# Fitting a minibinder to the helices of an MPN domain

An arginine stands on a helix of the target, offering a partner both a charged tip for hydrogen bonds and a long stem for nonpolar contact. Leucines and alanines lie nearby, on its own helix and a neighboring one. The target is an MPN domain-containing protein from Sphingomonadales, and the design facing it is a helical minibinder of 63 residues.

Target sequence: MPMIVGSARDAATLLAHHFRHVAGERIAVLHLGPERRVLGCDESAVTPGDSAPLPIRDILAAALKRDSRGLILAHNHPGGDPRPSAADVAATRSLARAAASLGIRLHDHLIFAGGDCRSFRELGLL

Starting binder: MKEFDEKKFKKIAKIYLIEFILSGFSEEEFIKILKELPKKVPNKEIFDEFIKQAKKFFEALKK

Structure prediction before any mutation:
């Protein structure tokens, strides 16, 4: 059954479970085909501490293998603050540019923290 | 034949792009490999498109 992601809320609903009961940082990537149809989701291992480098090459290789047309990135802040850091913004923009060079659109980046979720798109950061 | 060539191009170029991205080559290493390639390659049009896409990828990674 095709599942369509039409909004940040749809994406947050699909992705929230990746970040429940997680003691560190995790990254999830939702892969979208034509008309934002869900193709699948990749989930990273949990890393202790705060920020890990965004694995842009791995994300994009997976996107090419899945024939993705779009991506939604998600990660969590274990400390409970959902505000994007400057590093989060820079890394997200690098992913967006690299994806665009391959014909893949980064639609949004969601940050999960303390039961809350913030969207880069809604914050005007993407 | 044009439609057939495009299907083969997309499949082969996609495989090359995936392998290239996973290789972790720097832009400097990529340029060195290009200089060492034979002047005549099979499916030159497909190879040229792969090269073009790889260069765009490196430019997009730069700030």
């Amino acid at each position: 059954m095709p599942m369509i992601v039409g909004s940040a809320r749809d994406a947050a609903t699909l992705l929230a479970h990746h970040f429940r009961h997680v003691a560190g940082e995790r990254i999830a990537v939702l892969h979208l085909g034509p008309e934002r149809r869900v193709l699948g989701c990749d989930e990273s291992a949990v890393t202790p501490g705060d920020s890990a480098p965004l694995p842009i090459r791995d994300i994009l290789a997976a996107a090419l293998k899945r024939d993705s047309r779009g991506l939604i990135l998600a990660h969590n802040h274990p400390g409970g603050d959902p505000r994007p850091s400057a590093a989060d913004v820079a890394a997200t923009r690098s992913l967006a540019r690299a994806a665009a060079s391959l014909g893949i659109r980064l639609h949004d980046h969601l940050i999960f923290a303390g039961g809350d979720c913030r969207s880069f798109r809604e914050l005007g950061l993407l | 034949m044009k439609e057939f060539d495009e299907k083969k191009f997309k499949k082969i170029a996609k495989i090359y792009l995936i392998e290239f991205i996973l290789s972790g080559f720097s832009e400097e290493e990529f340029i060195k490999i290009l200089k060492e390639l034979p002047k005549k390659v099979p499916n030159k049009e497909i190879f040229d498109e792969f090269i073009k896409q790889a260069k765009k990828f490196f430019e997009a990674l730069k700030k």

None of these binders has been made or tested, so every structure and outcome is a computed prediction. Each mutant is built from the current lead, the best design so far, and compared with it.

## The helical faces and the binder's tail

Ile18 to Leu, in the binder's first helix, is predicted to bind more loosely than the starting design. Ile18 rests against the target's Leu64 and Lys65, while the mutant has no reliable placement on the target. The two side chains are equal in size, so the position of the branch may matter here.

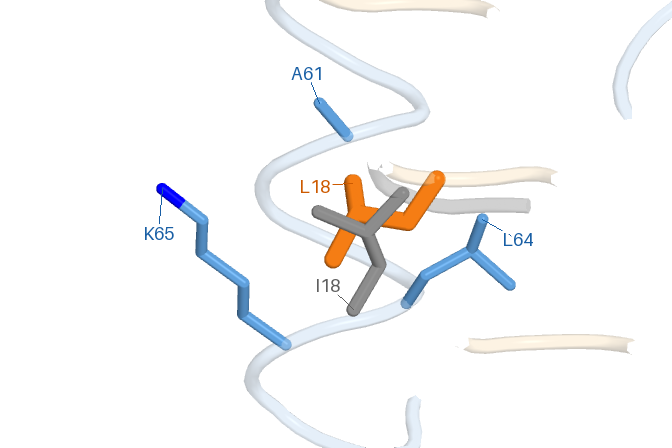
Binder Ile18 to Leu beside target Ala61, Leu64 and Lys65, with the old side chain gray, the new one orange and target residues blue. Dashes in these pictures mark polar contacts in a single prediction; some don't hold up in repeat predictions, and the text doesn't count them.

Changing Phe57 to Trp in the binder's third helix should make binding weaker. The phenyl ring lies against the target's Arg57 and Ala98, spanning both helices of the site. With tryptophan the bound arrangement is uncertain, perhaps because the larger ring does not fit between them.

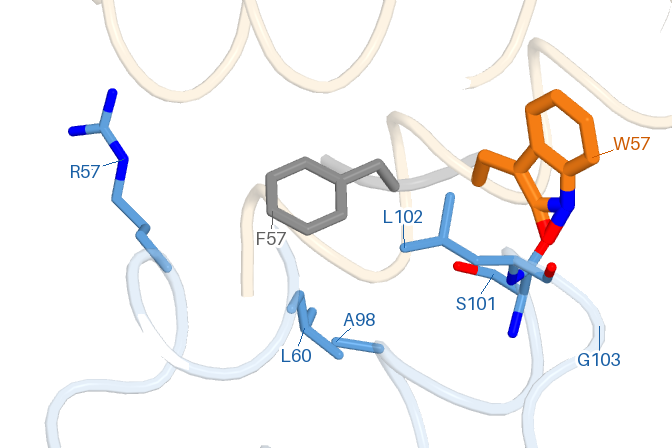
Binder Phe57 to Trp among target residues including Arg57, Leu60, Ala98 and Leu102.

With Leu22 to Phe in the first helix, the binder's hold on the target likely fades. Leu22 meets the target's Ala61, and no dependable complex emerges for the mutant. A small alanine lets helices approach closely, and a rigid ring could wedge them apart.

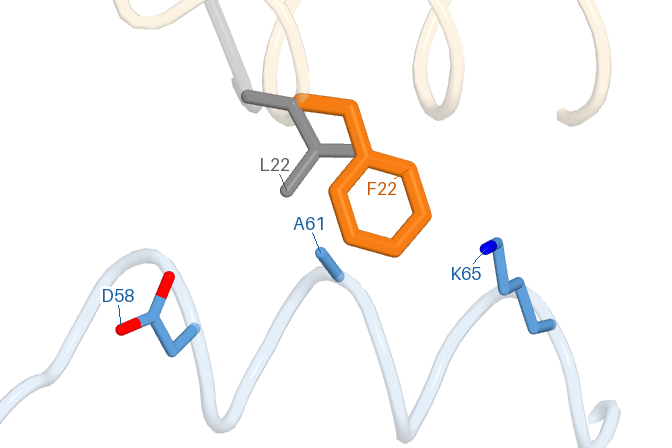
Binder Leu22 to Phe near target Asp58, Ala61 and Lys65.

The prediction places Phe20 to Trp, also in the binder's first helix, below the current lead. Phe20 only grazes the target's Arg57, and the mutant cannot be positioned with confidence. So faint a contact does little to explain the loss.

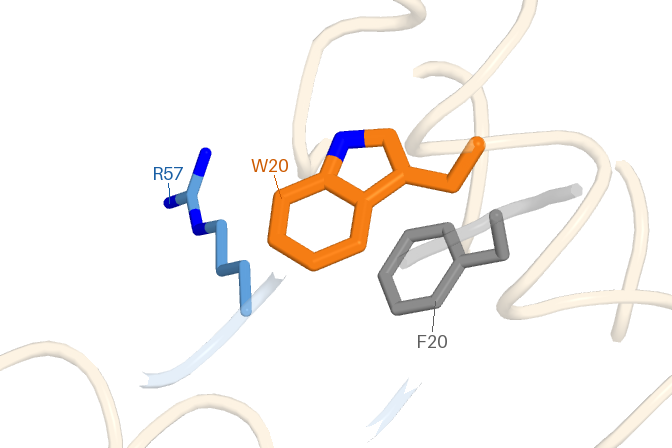
Binder Phe20 to Trp next to target Arg57.

Lys63 to Leu, at the binder's very end, is expected to bind about as well as the current lead. Lysine leans on the target's Arg97; leucine does too, and adds a hydrogen bond from its backbone. A chain end is often mobile, which may limit that bond's value. The starting design remains the lead.

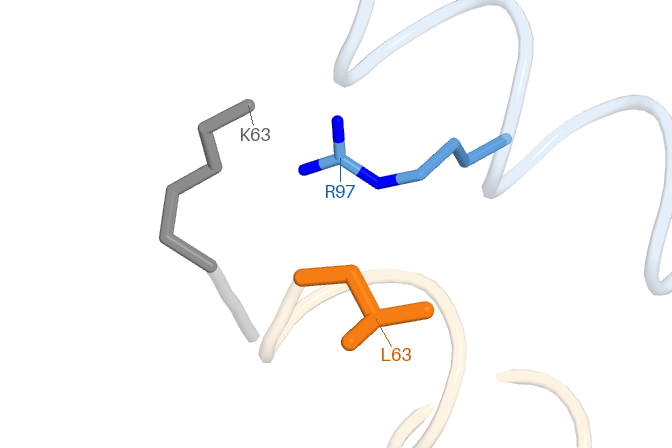
Binder Lys63 to Leu next to target Arg97.

## Around the target's arginines

The complex bearing Ile21 to Glu in the binder's first helix is likely looser than the current lead's. Ile21 presses against the target's Arg57. Glutamate could in principle pair with that arginine, yet the mutant finds no convincing way to dock. The nonpolar surroundings probably make a charge costly to bury.

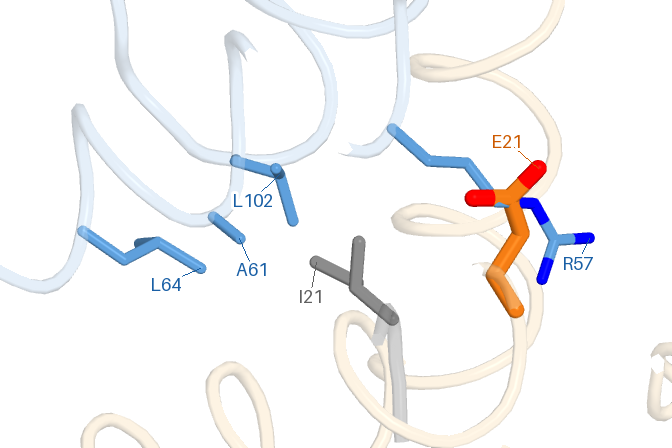
Binder Ile21 to Glu, overlaid on the earlier design's pose, with target Arg57, Ala61, Leu64 and Leu102.

Phe25 to Val, in the loop after the binder's first helix, is predicted to bind much like the current lead and is not kept. Both residues hydrogen-bond to the target's Arg57 through their backbone, an interaction that needs no aromatic ring.

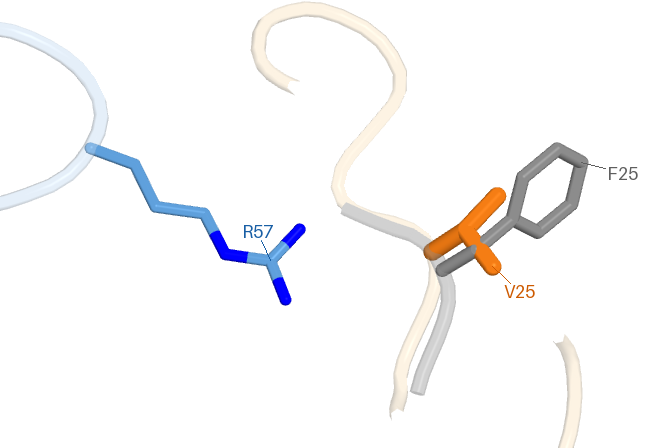
Binder Phe25 to Val beside target Arg57.

Changing Ala54 to Val in the binder's third helix should make binding tighter. Neither residue has a lasting contact with the target, so direct contacts do not explain the gain. One possibility is that the extra bulk improves the binder's own packing. This mutant becomes the current lead, and Val54 is carried forward.

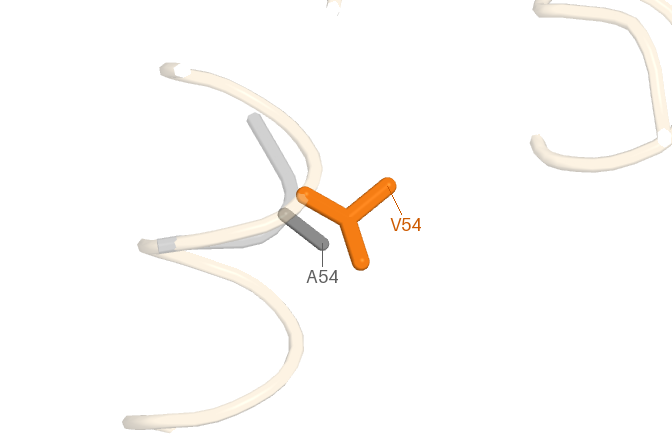
Binder Ala54 to Val, with no target residue close enough to draw.

With Lys63 to Glu in the binder's tail, engagement likely holds steady. Glutamate keeps the contact with the target's Arg97 and adds a salt bridge to it. Elsewhere, binder Leu17 loses touch with target Leu102, and binder Leu61 with target Ala98. Those losses may offset the bridge, or an exposed charge pair may simply be worth little. Lys63 stays.

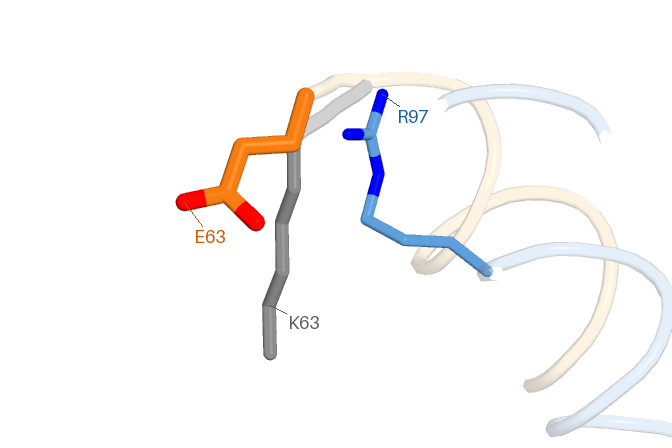
Binder Lys63 to Glu beside target Arg97.

Modelling puts Ile21 to Leu in the binder's first helix far above the current lead. Where isoleucine rests only on the target's Arg57, leucine also reaches Leu60 and Ala61, and its backbone hydrogen-bonds to Arg57. Moving the branch farther from the backbone seems to seat the side chain more fully on the target helix.

The gain comes even though binder Lys14 loses its hydrogen bond to the backbone of target Leu64, and binder Leu61 leaves target Ala98. The current lead now carries both Leu21 and Val54.

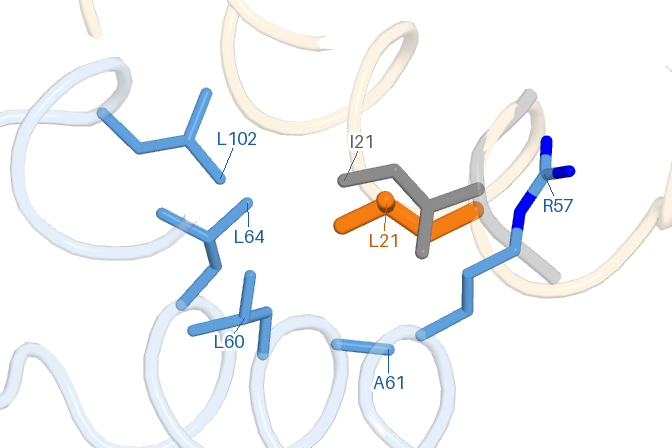
Binder Ile21 to Leu among target Arg57, Leu60, Ala61, Leu64 and Leu102.

## Along the binder's third helix

Against this lead, the Ala60 to Ile mutant is predicted to bind far more weakly. The binder's Ala60 nestles against the target's Arg97 and hydrogen-bonds to it through the backbone. The mutant has no trustworthy bound position, which suggests that this close approach leaves little room for a branched side chain.

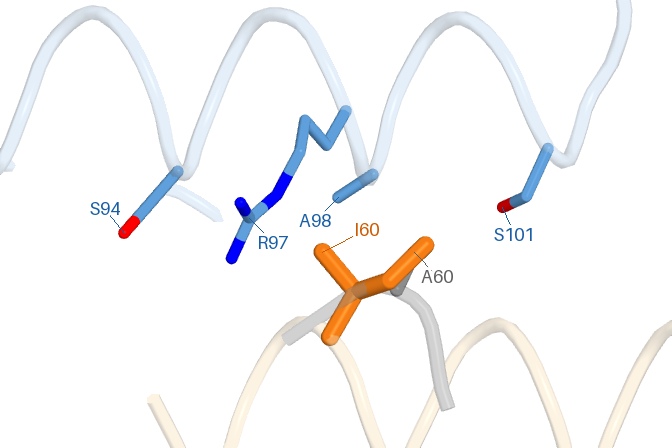
Binder Ala60 to Ile near target Ser94, Arg97, Ala98 and Ser101.

The complex with Gln53 to Gly in the binder is likely much looser than the current lead's. Gln53 just brushes the target's Ser101 and Leu102, and with glycine the docking becomes uncertain. Glycine tends to destabilize helices, a more plausible cause than the loss of such light contacts.

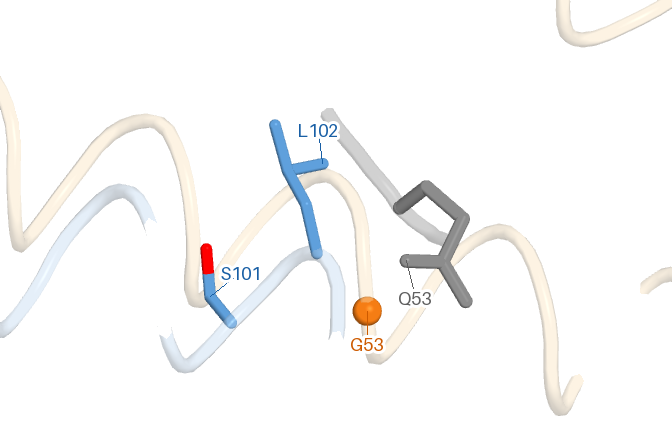
Binder Gln53 to Gly near target Ser101 and Leu102.

Glu49 to Lys gives a binder that is computed to hold the target far more loosely. Neither residue touches the target consistently. Elsewhere, binder Phe57 comes away from target Arg57, while binder Lys14 regains its bond to the backbone of target Leu64. The charge reversal may shift the binder or be unwelcome near the target's arginines, but the contacts leave the cause open.

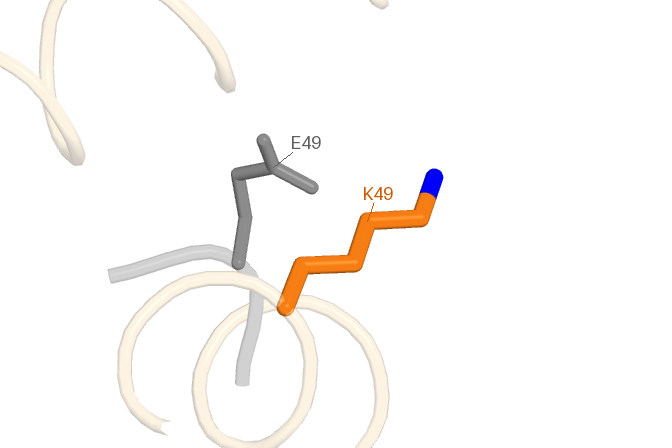
Binder Glu49 to Lys, with no target residue near enough to show.

## The first helix, its loop and the neighboring ring

Changing Phe25 to Met in the binder's loop should make binding much weaker. The backbone bond to the target's Arg57 survives, but binder Phe57 trades its contact with that arginine for one with target Leu102. Binder Lys14 again bonds to the backbone of target Leu64.

Valine was tolerated here in the starting design, so losing the ring is not a sufficient explanation. Methionine may nudge the binder into a different seating, or the current lead may be more sensitive at this position.

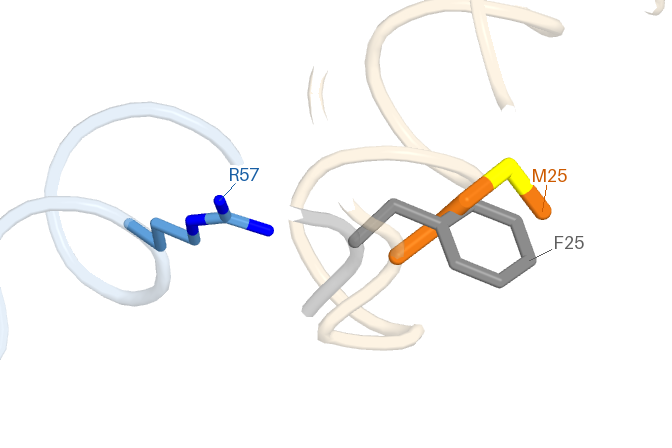
Binder Phe25 to Met beside target Arg57.

With Leu21 to Val in the first helix, the binder's grip likely fades sharply. Valine keeps the backbone bond to the target's Arg57, but gives up the packing against Arg57, Leu60 and Ala61 and meets Leu64 instead. Binder Leu22 picks up target Lys65, binder Leu61 picks up target Ile56, and binder Lys14 stops resting on target Leu64. The shorter side chain apparently cannot fill leucine's place, and the rearranged contacts do not compensate.

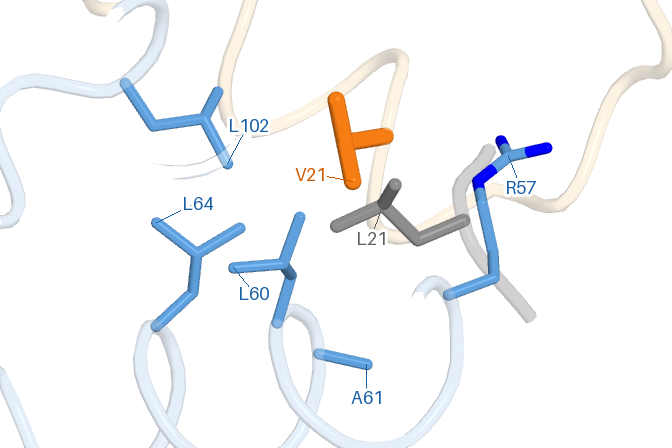
Binder Leu21 to Val among target Arg57, Leu60, Ala61, Leu64 and Leu102.

The prediction sets Lys14 to Asn, in the binder's first helix, about level with the current lead. Lysine lies along the target's Leu64 and forms a salt bridge with its Asp67, whereas asparagine merely skims Leu64. These contacts appear to add little, perhaps because water competes for the charges. The lead keeps Lys14.

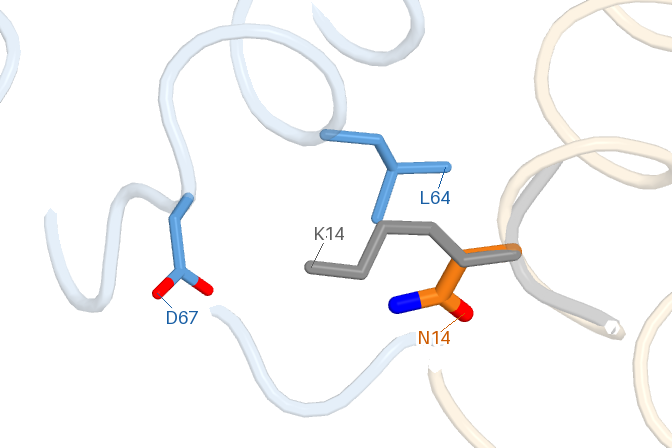
Binder Lys14 to Asn near target Leu64 and Asp67.

Compared with the current lead, the Leu21 to Thr mutant is expected to bind far more weakly. The binder's leucine covers target Arg57, Leu60 and Ala61, while threonine yields no well-defined complex. It is short and branched like valine, and it probably also brings a hydroxyl into nonpolar surroundings.

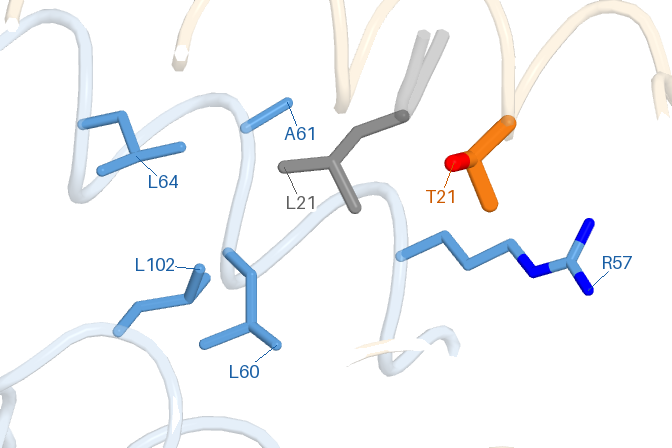
Binder Leu21 to Thr among target Arg57, Leu60, Ala61, Leu64 and Leu102.

The complex bearing Phe57 to His in the binder's third helix is likely far looser. In the current lead, the phenyl ring contacts the target's Arg57, Leu60 and Ala98; the mutant's placement is unresolved. Histidine is smaller and more polar. Together with the tryptophan result, this suggests that both the size and the oily character of phenylalanine matter.

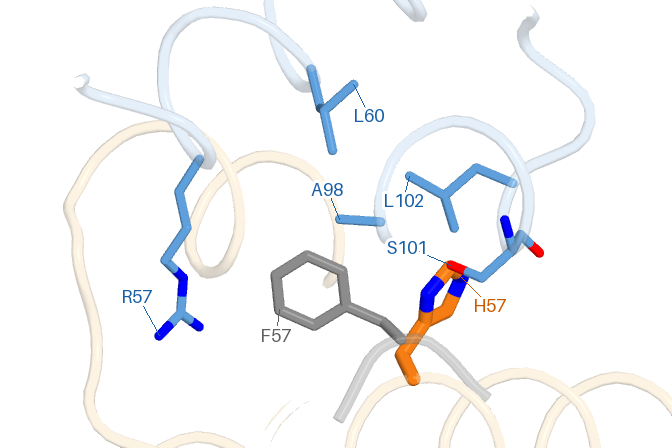
Binder Phe57 to His, overlaid on the earlier design's pose, with target residues including Arg57, Leu60 and Ala98.

Gly24 to Met, in the binder's loop, is predicted to loosen binding greatly. Glycine makes only glancing contact with the target's Arg57, and the mutant settles into no reliable position. The turn may need backbone angles that favor glycine, or it may lack space for a side chain.

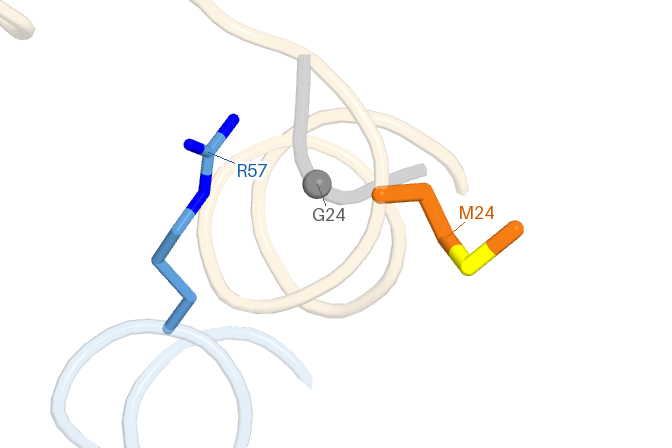
Binder Gly24 to Met, overlaid on the earlier design's pose, beside target Arg57.

## The interface as a whole

The best design combines Ala54 to Val with Ile21 to Leu, and its predicted binding is far better than the starting design's, with a confidently modelled interface.

Final binder: MKEFDEKKFKKIAKIYLIEFLLSGFSEEEFIKILKELPKKVPNKEIFDEFIKQVKKFFEALKK

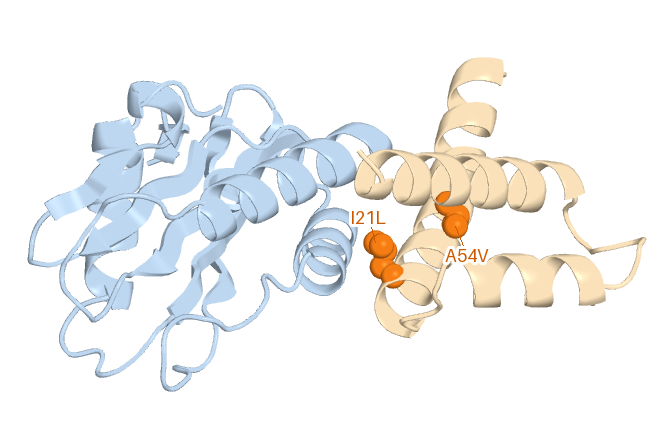
The whole final complex, with the target pale blue, the binder pale orange and the side chains that differ from the start as orange spheres.

The predictions favor closely fitted nonpolar side chains around the target's Arg57, Leu60 and Ala61. On the binder, that means leucine at 21 and phenylalanine at 57, supported by isoleucine at 18 and leucine at 22. The backbones of binder Phe20, Leu21 and Phe25 hydrogen-bond to target Arg57, and that of binder Ala60 to target Arg97. Small residues are favored at binder positions 24 and 60, and valine at 54 helps without steady target contact. Salt bridges from binder positions 14 and 63 make little predicted difference.

The predictions argue against short or polar residues at binder position 21, histidine at 57, and added bulk at 20, 22, 24, 57 or 60. They also disfavor methionine at 25, lysine at 49 and glycine at 53, so even side chains with little direct hold on the target need care.